# A nanobody against a cyanobacterial YcfA family protein

Target, a YcfA family protein from Cyanobacteriota: MPKKVRELKQMLHKAGFILLPKRGKGSHSYWLHALLSKPVVLSGKDSNDAKPYQEKDVIAAIEELEQLQQGDE

Starting nanobody: QVQLVESGGGLVQAGGSLRLSCAASGRGISINAGAWFRQAPGKEREFVAAVNDDDDLYYADSVKGRFTISRDNAKNTVFLQMNSLKPEDTAVYYCAARIRRRISSGIVYRGYWGQGTQVTVSS

Computed backbone of the complex, before any changes:
């Protein structure tokens, strides 16, 4: 039951990531969030099944965002 | 507590330049990554530029070649040098930062937004 690449992009967009301008001729998309230090990189067409590591990367980035937005001590 | 304070905004003629600063205040903190966003009246907030802890730089197409993001780790400050300004650049500019903080249980990372600074470019 793998997610599609399109679904991962939708998750990133919902979480506030923005698609960076094209970086050369590659098929990769770079998704940046203001509060994260590195973009999430996705490859493949929207209709492709996402690889397990791509889903893991997206979920980990969203979880990091949630931690970053916790209140001050 | 940690605060991000923007400065350097103002009114400038088209073709002019401004330099925005975003200073992080607090003890035991450092900027891990910084970014600038902007929001014009009636529009959604849009990405302008970002710099990460490896000093990779990212820019929106609309500002590439005109704006330069940088940071000074010793001063815990992120800068946005804005050259060749256009009326379309008029907006409130917000900085955001991923801040590394030392707390009693170790090192944590927290995200902060500044309150924004107005940039107005007249024709």
């Amino acid at each position: 039951m793998p997610k599609k690449v399109r679904e991962l992009k939708q998750m990133l967009h919902k979480a506030g990531f923005i698609l960076l301008p094209k970086r050369g001729k590659g098929s990769h998309s770079y998704w940046l969030h203001a509060l994260l230090s590195k973009p999430v990189v996705l490859s493949g067409k929207d209709s492709n099944d996402a690889k397990p590591y791509q889903e893991k990367d997206v979920i980990a980035a969203i979880e990091e965002l949630e931690q970053l937005q916790q209140g001050d001590e | 507590q940690v605060q991000l304070v923007e400065s350097g905004g103002g009114l400038v003629q088209a073709g002019g330049s401004l330099r925005l600063s975003c200073a992080a205040s607090g003890r035991g903190i450092s900027i891990n990554a910084g970014a600038w966003f902007r929001q014009a009246p009636g529009k959604e907030r849009e990405f302008v530029a970002a710099v990460n802890d490896d000093d990779d730089l990212y820019y929106a197409d609309s500002v590439k070649g005109r704006f330069t993001i940088s940071r000074d780790n010793a001063k815990n400050t992120v800068f946005l040098q804005m050259n060749s300004l256009k009326p379309e650049d008029t907006a409130v500019y917000y900085c955001a930062a991923r801040i590394r903080r030392r707390i009693s249980s170790g090192i944590v990372y927290r995200g902060y937004w500044g309150q924004g600074t107005q940039v107005t470019v007249s024709s």

The site consisted mostly of target loops, offering a nonpolar patch around Ile18, Leu20, Leu32 and Pro39 and an accessible stretch from Ala34 to Lys38. A helix contributed Glu64 and Leu68 and led into a tail with an acidic tip. The nanobody met this surface with its three complementarity-determining regions (CDRs) and part of its framework.

Numbering is sequential along each chain and follows no antibody scheme. All structures and effects on binding described here were computed, and none was measured in a laboratory.

## Round 1

Mutating alanine 33 to asparagine in CDR1 and asparagine 52 to serine in CDR2 was predicted to be beneficial. Asn33 kept alanine's contact with target Ser37 and added a hydrogen bond to the backbone of target Leu36. The shorter Ser52 gave up a hydrogen bond to Ser37, but its neighbor Asp53 formed new ones with that residue, including a link between the backbones. The pair may have let the loops settle together, though neither mutation was tested alone. This design became the running best.

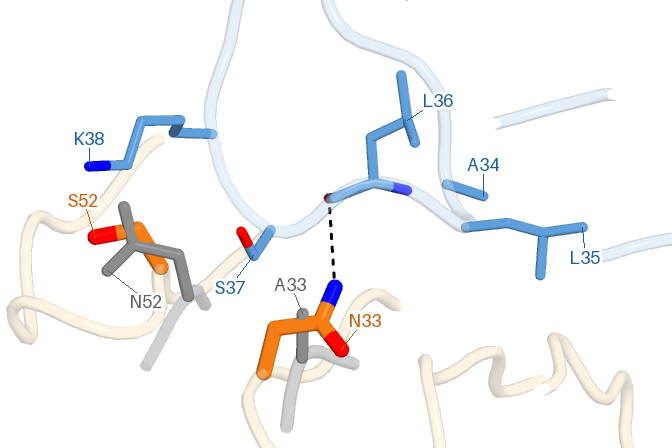
Alanine 33 to asparagine and asparagine 52 to serine beside target Ala34 through Lys38, with old side chains gray, new ones orange and target residues blue. Throughout, dashed lines are the polar contacts of just the one model drawn; some don't hold up in repeat predictions, and the text doesn't count them.

## Round 2

In CDR3, arginine 110 to tyrosine with tyrosine 112 to glutamate ranked far lower than the running best. Arg110 had rested on target Gln70 and hydrogen-bonded to its backbone, while Tyr112 only grazed target Leu35. The variant could not be placed reliably and was dropped. Removing a positive charge and adding a negative one may have suited the target's acidic tail poorly.

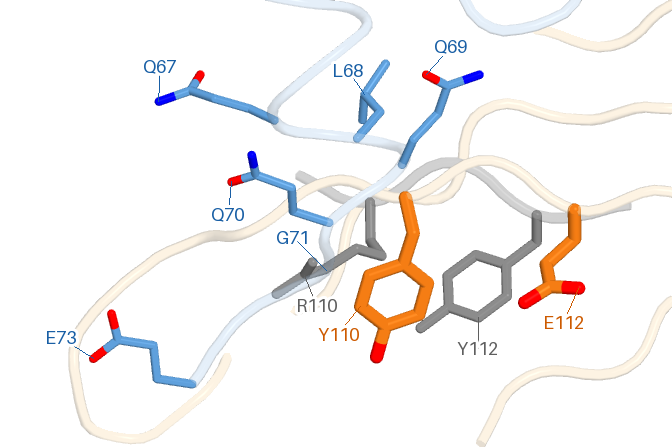
Arginine 110 to tyrosine and tyrosine 112 to glutamate, with target Gln67 through Gly71 and Glu73.

## Round 3

Aspartate 54 to glutamate, in CDR2, was predicted to be neutral. Asp54 had formed a salt bridge with target Lys38, whereas the longer glutamate found no lasting partner. The bridge therefore seemed to contribute little, as is common for ion pairs that compete with water. Aspartate was retained.

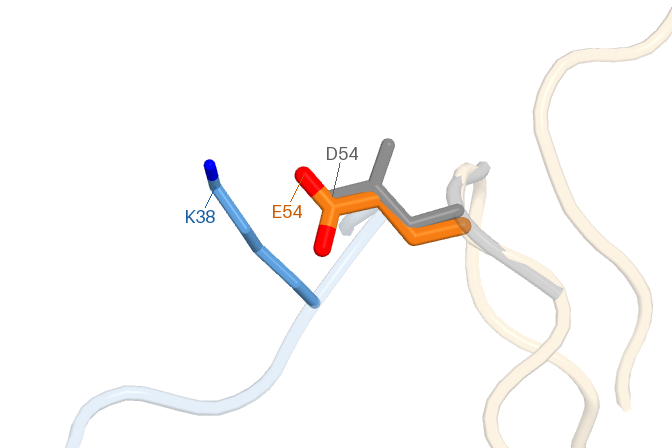
Aspartate 54 to glutamate, with target Lys38.

## Round 4

The calculation strongly disfavored leucine 57 to tyrosine in CDR2 combined with alanine 96 to lysine in CDR3. Leu57 had made marginal contact with target Arg23, and Ala96 had sat against target Ala34. No dependable arrangement emerged, and both mutations were discarded. A long, charged lysine plausibly did not fit where a methyl group met the target, although the tyrosine may also have mattered.

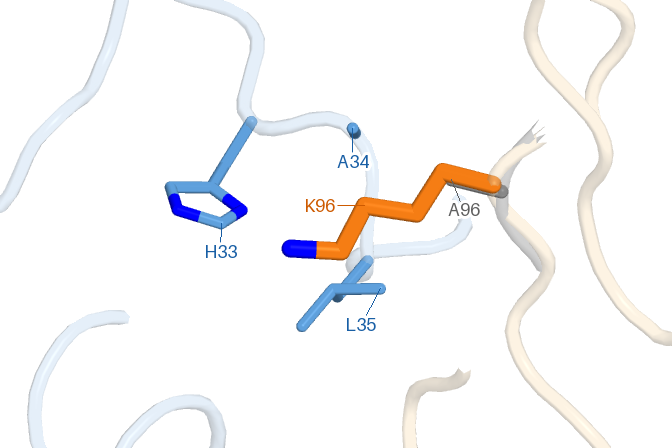
Alanine 96 to lysine, laid onto the earlier design's pose, with target His33, Ala34 and Leu35.

## Round 5

Tyrosine 58 to phenylalanine in CDR2, together with tyrosine 112 to phenylalanine in CDR3, was inferior by the score. Tyr58 had lain against target Leu20, Arg23 and Pro39, while Tyr112 had scarcely reached target Leu35. Each mutation removed only a hydroxyl group, yet the binding geometry became uncertain. This round could not show which loss mattered, and both tyrosines stayed.

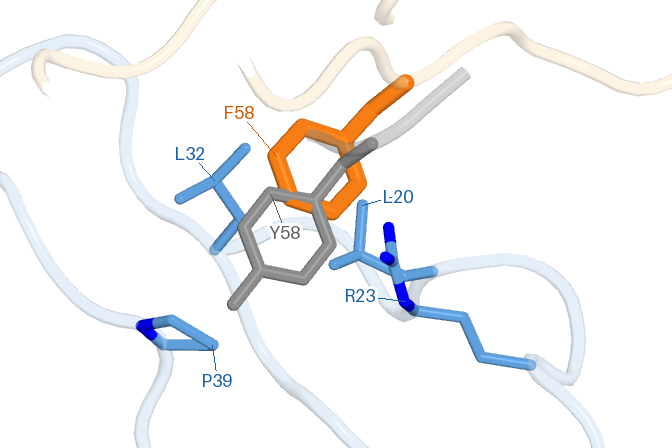
Tyrosine 58 to phenylalanine, with target Leu20, Arg23, Leu32 and Pro39.

## Round 6

Glycine 111 to phenylalanine, in CDR3, made the nanobody much less likely to bind, by the model. The backbone of Gly111 had hydrogen-bonded to that of target Leu68, and the variant had no well-defined position on the target. Glycine permits close approach and unusual backbone angles, either of which a bulky ring could have prevented. The mutation was set aside.

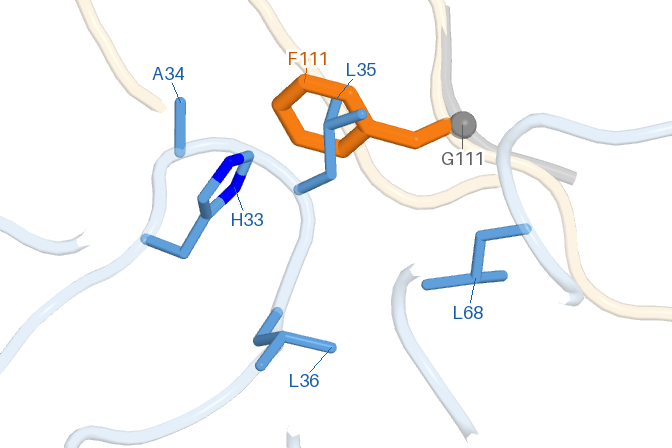
Glycine 111 to phenylalanine, superimposed on the earlier design's pose, with target His33 through Leu36 and Leu68.

## Round 7

Pairing aspartate 53 to isoleucine in CDR2 with arginine 98 to tryptophan in CDR3 was predicted to be highly deleterious. Asp53 had hydrogen-bonded to target Ser37 and formed a salt bridge with target Lys38. Arg98 had paired its charge with target Glu64 and leaned on target Leu68. The modelled complex became unreliable, perhaps because hydrophobic side chains could replace neither set of polar interactions. Neither mutation was kept.

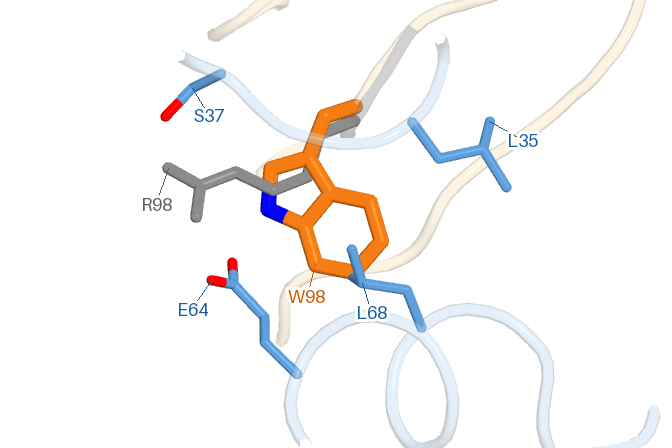
Arginine 98 to tryptophan, laid onto the earlier design's pose, with target Leu35, Ser37, Glu64 and Leu68.

## Round 8

On its own, arginine 110 to histidine ranked lower. Arginine had contacted target Gln70 and bonded to its backbone, but the histidine variant gave no trustworthy geometry for comparison. Being shorter and mostly uncharged, histidine probably lacked the reach or charge suited to the target's tail. Arg110 remained.

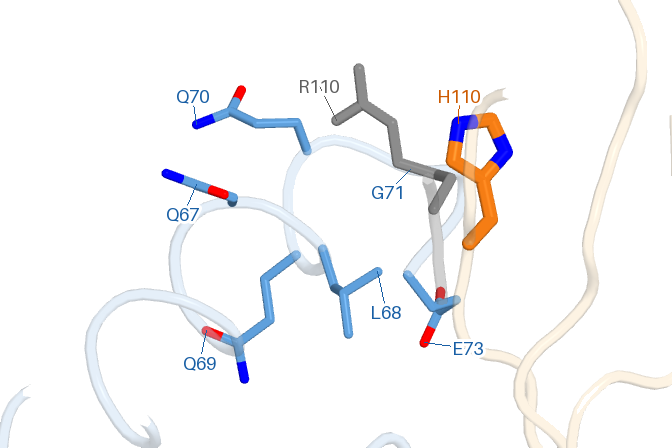
Arginine 110 to histidine, with target Gln67 through Gly71 and Glu73.

## Round 9

Arginine 98 to lysine was superior by the score. Lys98 preserved both the salt bridge to target Glu64 and the contact with target Leu68, consistent with a place for a positive charge on a flexible hydrocarbon stem. Elsewhere, framework Phe37 lost contact with target Ile18. These contacts did not explain the gain. Lys98 entered the running best.

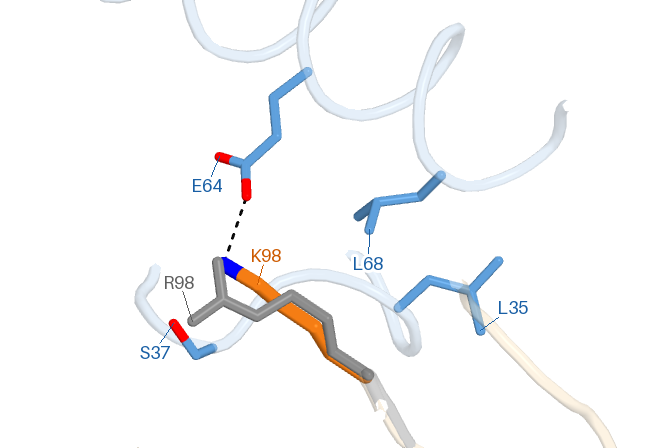
Arginine 98 to lysine, with target Leu35, Ser37, Glu64 and Leu68.

## Round 10

Two CDR3 mutations, isoleucine 103 to lysine and valine 108 to isoleucine, were favored by the calculation. Neither original residue had held a steady contact with the target, nor did Ile108. Lys103 just brushed target Asp72, and binder Arg110 gained a hydrogen bond to the backbone of target Gly71. Added positive charge near the acidic tail may have helped, but an effect of Ile108 on the loop could not be excluded. Both were carried forward.

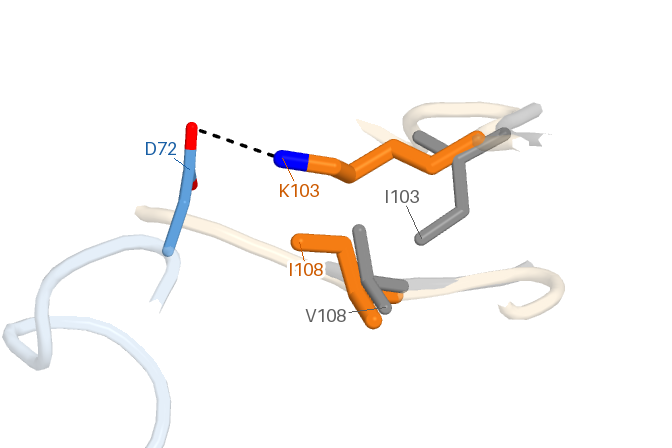
Isoleucine 103 to lysine and valine 108 to isoleucine, with target Asp72.

## Round 11

With isoleucine 99 to valine, also in CDR3, the design ranked higher. Neither side chain engaged the target consistently. Elsewhere, binder Lys103 gained a salt bridge with target Glu73 and the backbone of binder Leu57 hydrogen-bonded to target Arg23, while binder Asn33 lost its bond to target Leu36. The smaller side chain presumably acted indirectly, by adjusting how the nanobody sat. This variant became the running best.

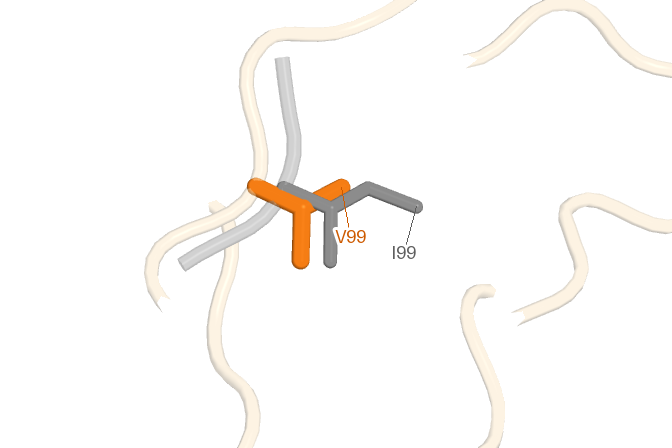
Isoleucine 99 to valine, with no target residue near enough to be drawn.

## Round 12

Tyrosine 109 to valine, in CDR3, was far inferior by the score. Tyrosine had only skimmed target Gln67 and Leu68, and valine actually made fuller contact with Leu68. Binder Lys98 also reached target Leu35. However, binder Ser52 left target Lys38, binder Asp53 lost its backbone bond to target Ser37, and the Lys103 salt bridge disappeared. The large ring may have supported a loop shape on which distant contacts depended, and it was retained.

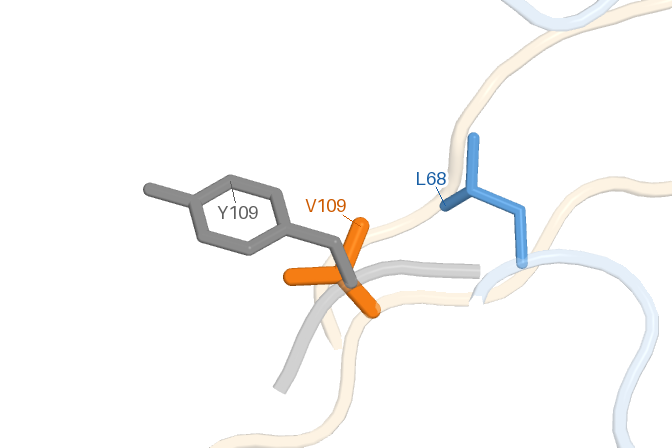
Tyrosine 109 to valine, with target Leu68.

## Round 13

Alanine 35 to glycine in CDR1, combined with tyrosine 109 to arginine, was predicted to be strongly deleterious. Ala35 had touched target Ala34 only lightly, as Tyr109 had target Gln67 and Leu68, yet the variant lacked a credible placement and was dropped. Losing the ring again may have unsettled CDR3, although glycine could also have loosened the nanobody's fold.

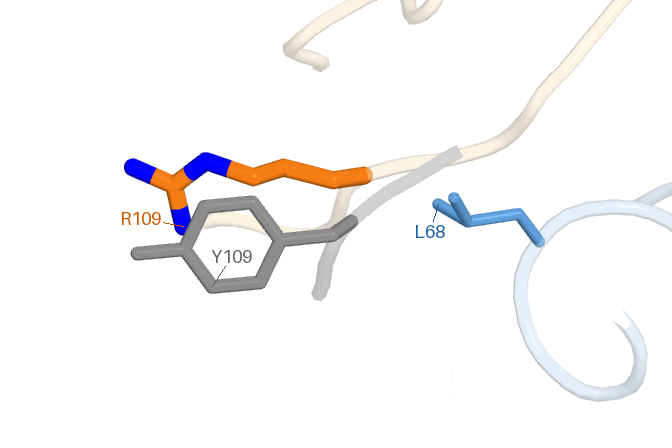
Tyrosine 109 to arginine, with target Leu68.

## Round 14

In CDR2, aspartate 53 to tyrosine and leucine 57 to valine left the design less likely to bind, by the model. Tyr53 kept the backbone link to target Ser37 but lost aspartate's other contacts with it, and Val57 no longer bonded to target Arg23. The Ser52 contact and Lys103 salt bridge also went. New hydrogen bonds from binder Asn33 to the target backbone at Ala34 and Leu36 apparently did not compensate. The running best stood.

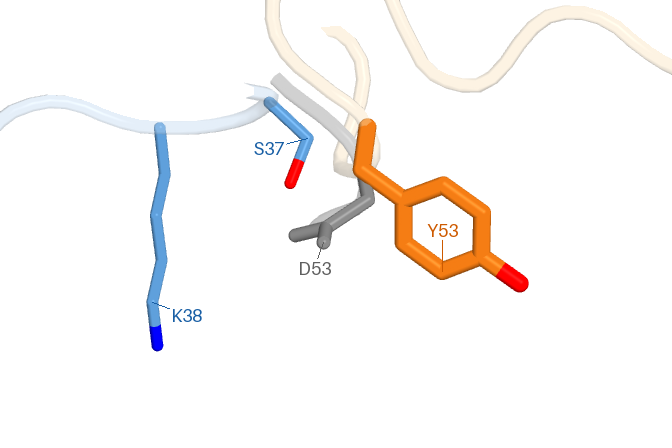
Aspartate 53 to tyrosine, with target Ser37 and Lys38.

## Round 15

Tyrosine 58 to glutamine was heavily disfavored by the calculation. Where the ring had pressed against target Leu20, Arg23 and Pro39, glutamine made only glancing contacts. Framework Phe47 also parted from target Ile18, and CDR2 lost contacts with target Ser37 and Lys38. A flexible, polar side chain seemed a poor substitute for a broad ring on this largely nonpolar patch, and it was not adopted.

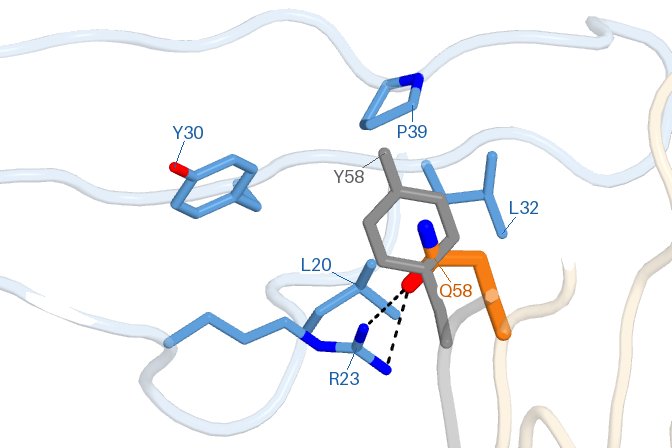
Tyrosine 58 to glutamine, with target Leu20, Arg23, Tyr30, Leu32 and Pro39.

## Round 16

Tyrosine 58 to phenylalanine, this time alone, ranked about level with the running best. Phe58 maintained the contacts with target Leu20, Arg23 and Pro39 and added target Tyr30, although the Leu57 hydrogen bond and Lys103 salt bridge were lost. The ring thus appeared to matter more than its hydroxyl. This also cast suspicion on the mutation at binder position 112 in round 5, though the surrounding sequence had since changed. Tyr58 stayed.

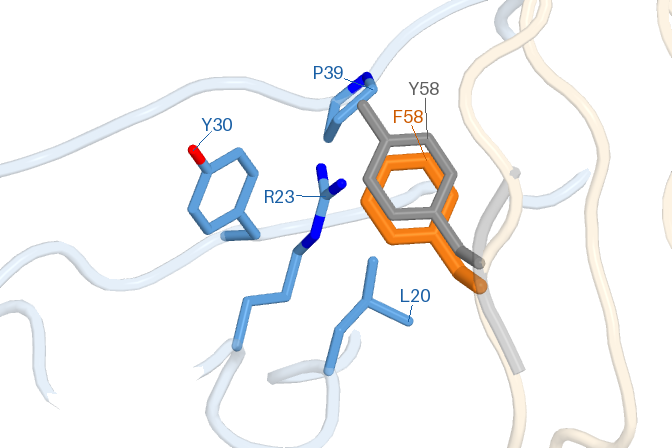
Tyrosine 58 to phenylalanine, with target Leu20, Arg23, Tyr30 and Pro39.

## The resulting design and the target's preferences

The overall best was the design from round 11, which ranked far higher than the start. It carried Asn33, Ser52, Lys98, Val99, Lys103 and Ile108.

Final sequence: QVQLVESGGGLVQAGGSLRLSCAASGRGISINNGAWFRQAPGKEREFVAAVSDDDDLYYADSVKGRFTISRDNAKNTVFLQMNSLKPEDTAVYYCAAKVRRRKSSGIIYRGYWGQGTQVTVSS

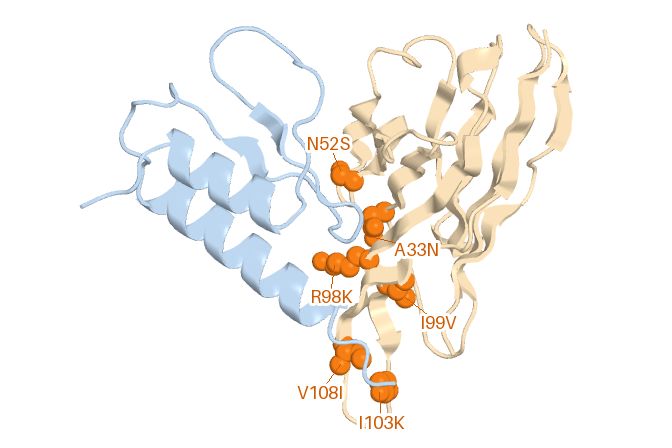
The final complex, with the target pale blue, the binder pale orange and side chains that differ from the start as orange spheres.

The predictions favored aromatic coverage of the target's nonpolar surface. Binder position 58 accepted tyrosine or phenylalanine against target Leu20, Arg23 and Pro39, but not glutamine. Framework Phe37, Phe47 and Trp113, which were never varied, covered target Ile18, Leu20, Leu32, Ala34 and Leu35.

They also favored close backbone pairing, with compact Asp53 opposite target Ser37 and Gly111 opposite target Leu68. Positive charge suited the target's acidic side: lysine was preferred to arginine at binder position 98 facing target Glu64, Lys103 met target Glu73, and arginine outranked histidine at binder position 110, although its contacts did not persist in the final model. The salt bridge from binder Asp54 appeared dispensable.

The calculations argued against bulk at binder position 111 and, less certainly because the mutations came in pairs, against a large charged residue at 96 or hydrophobic replacements at 53 and 98. They favored valine at 99 and keeping tyrosine at 109, even though these residues made little or no direct contact with the target.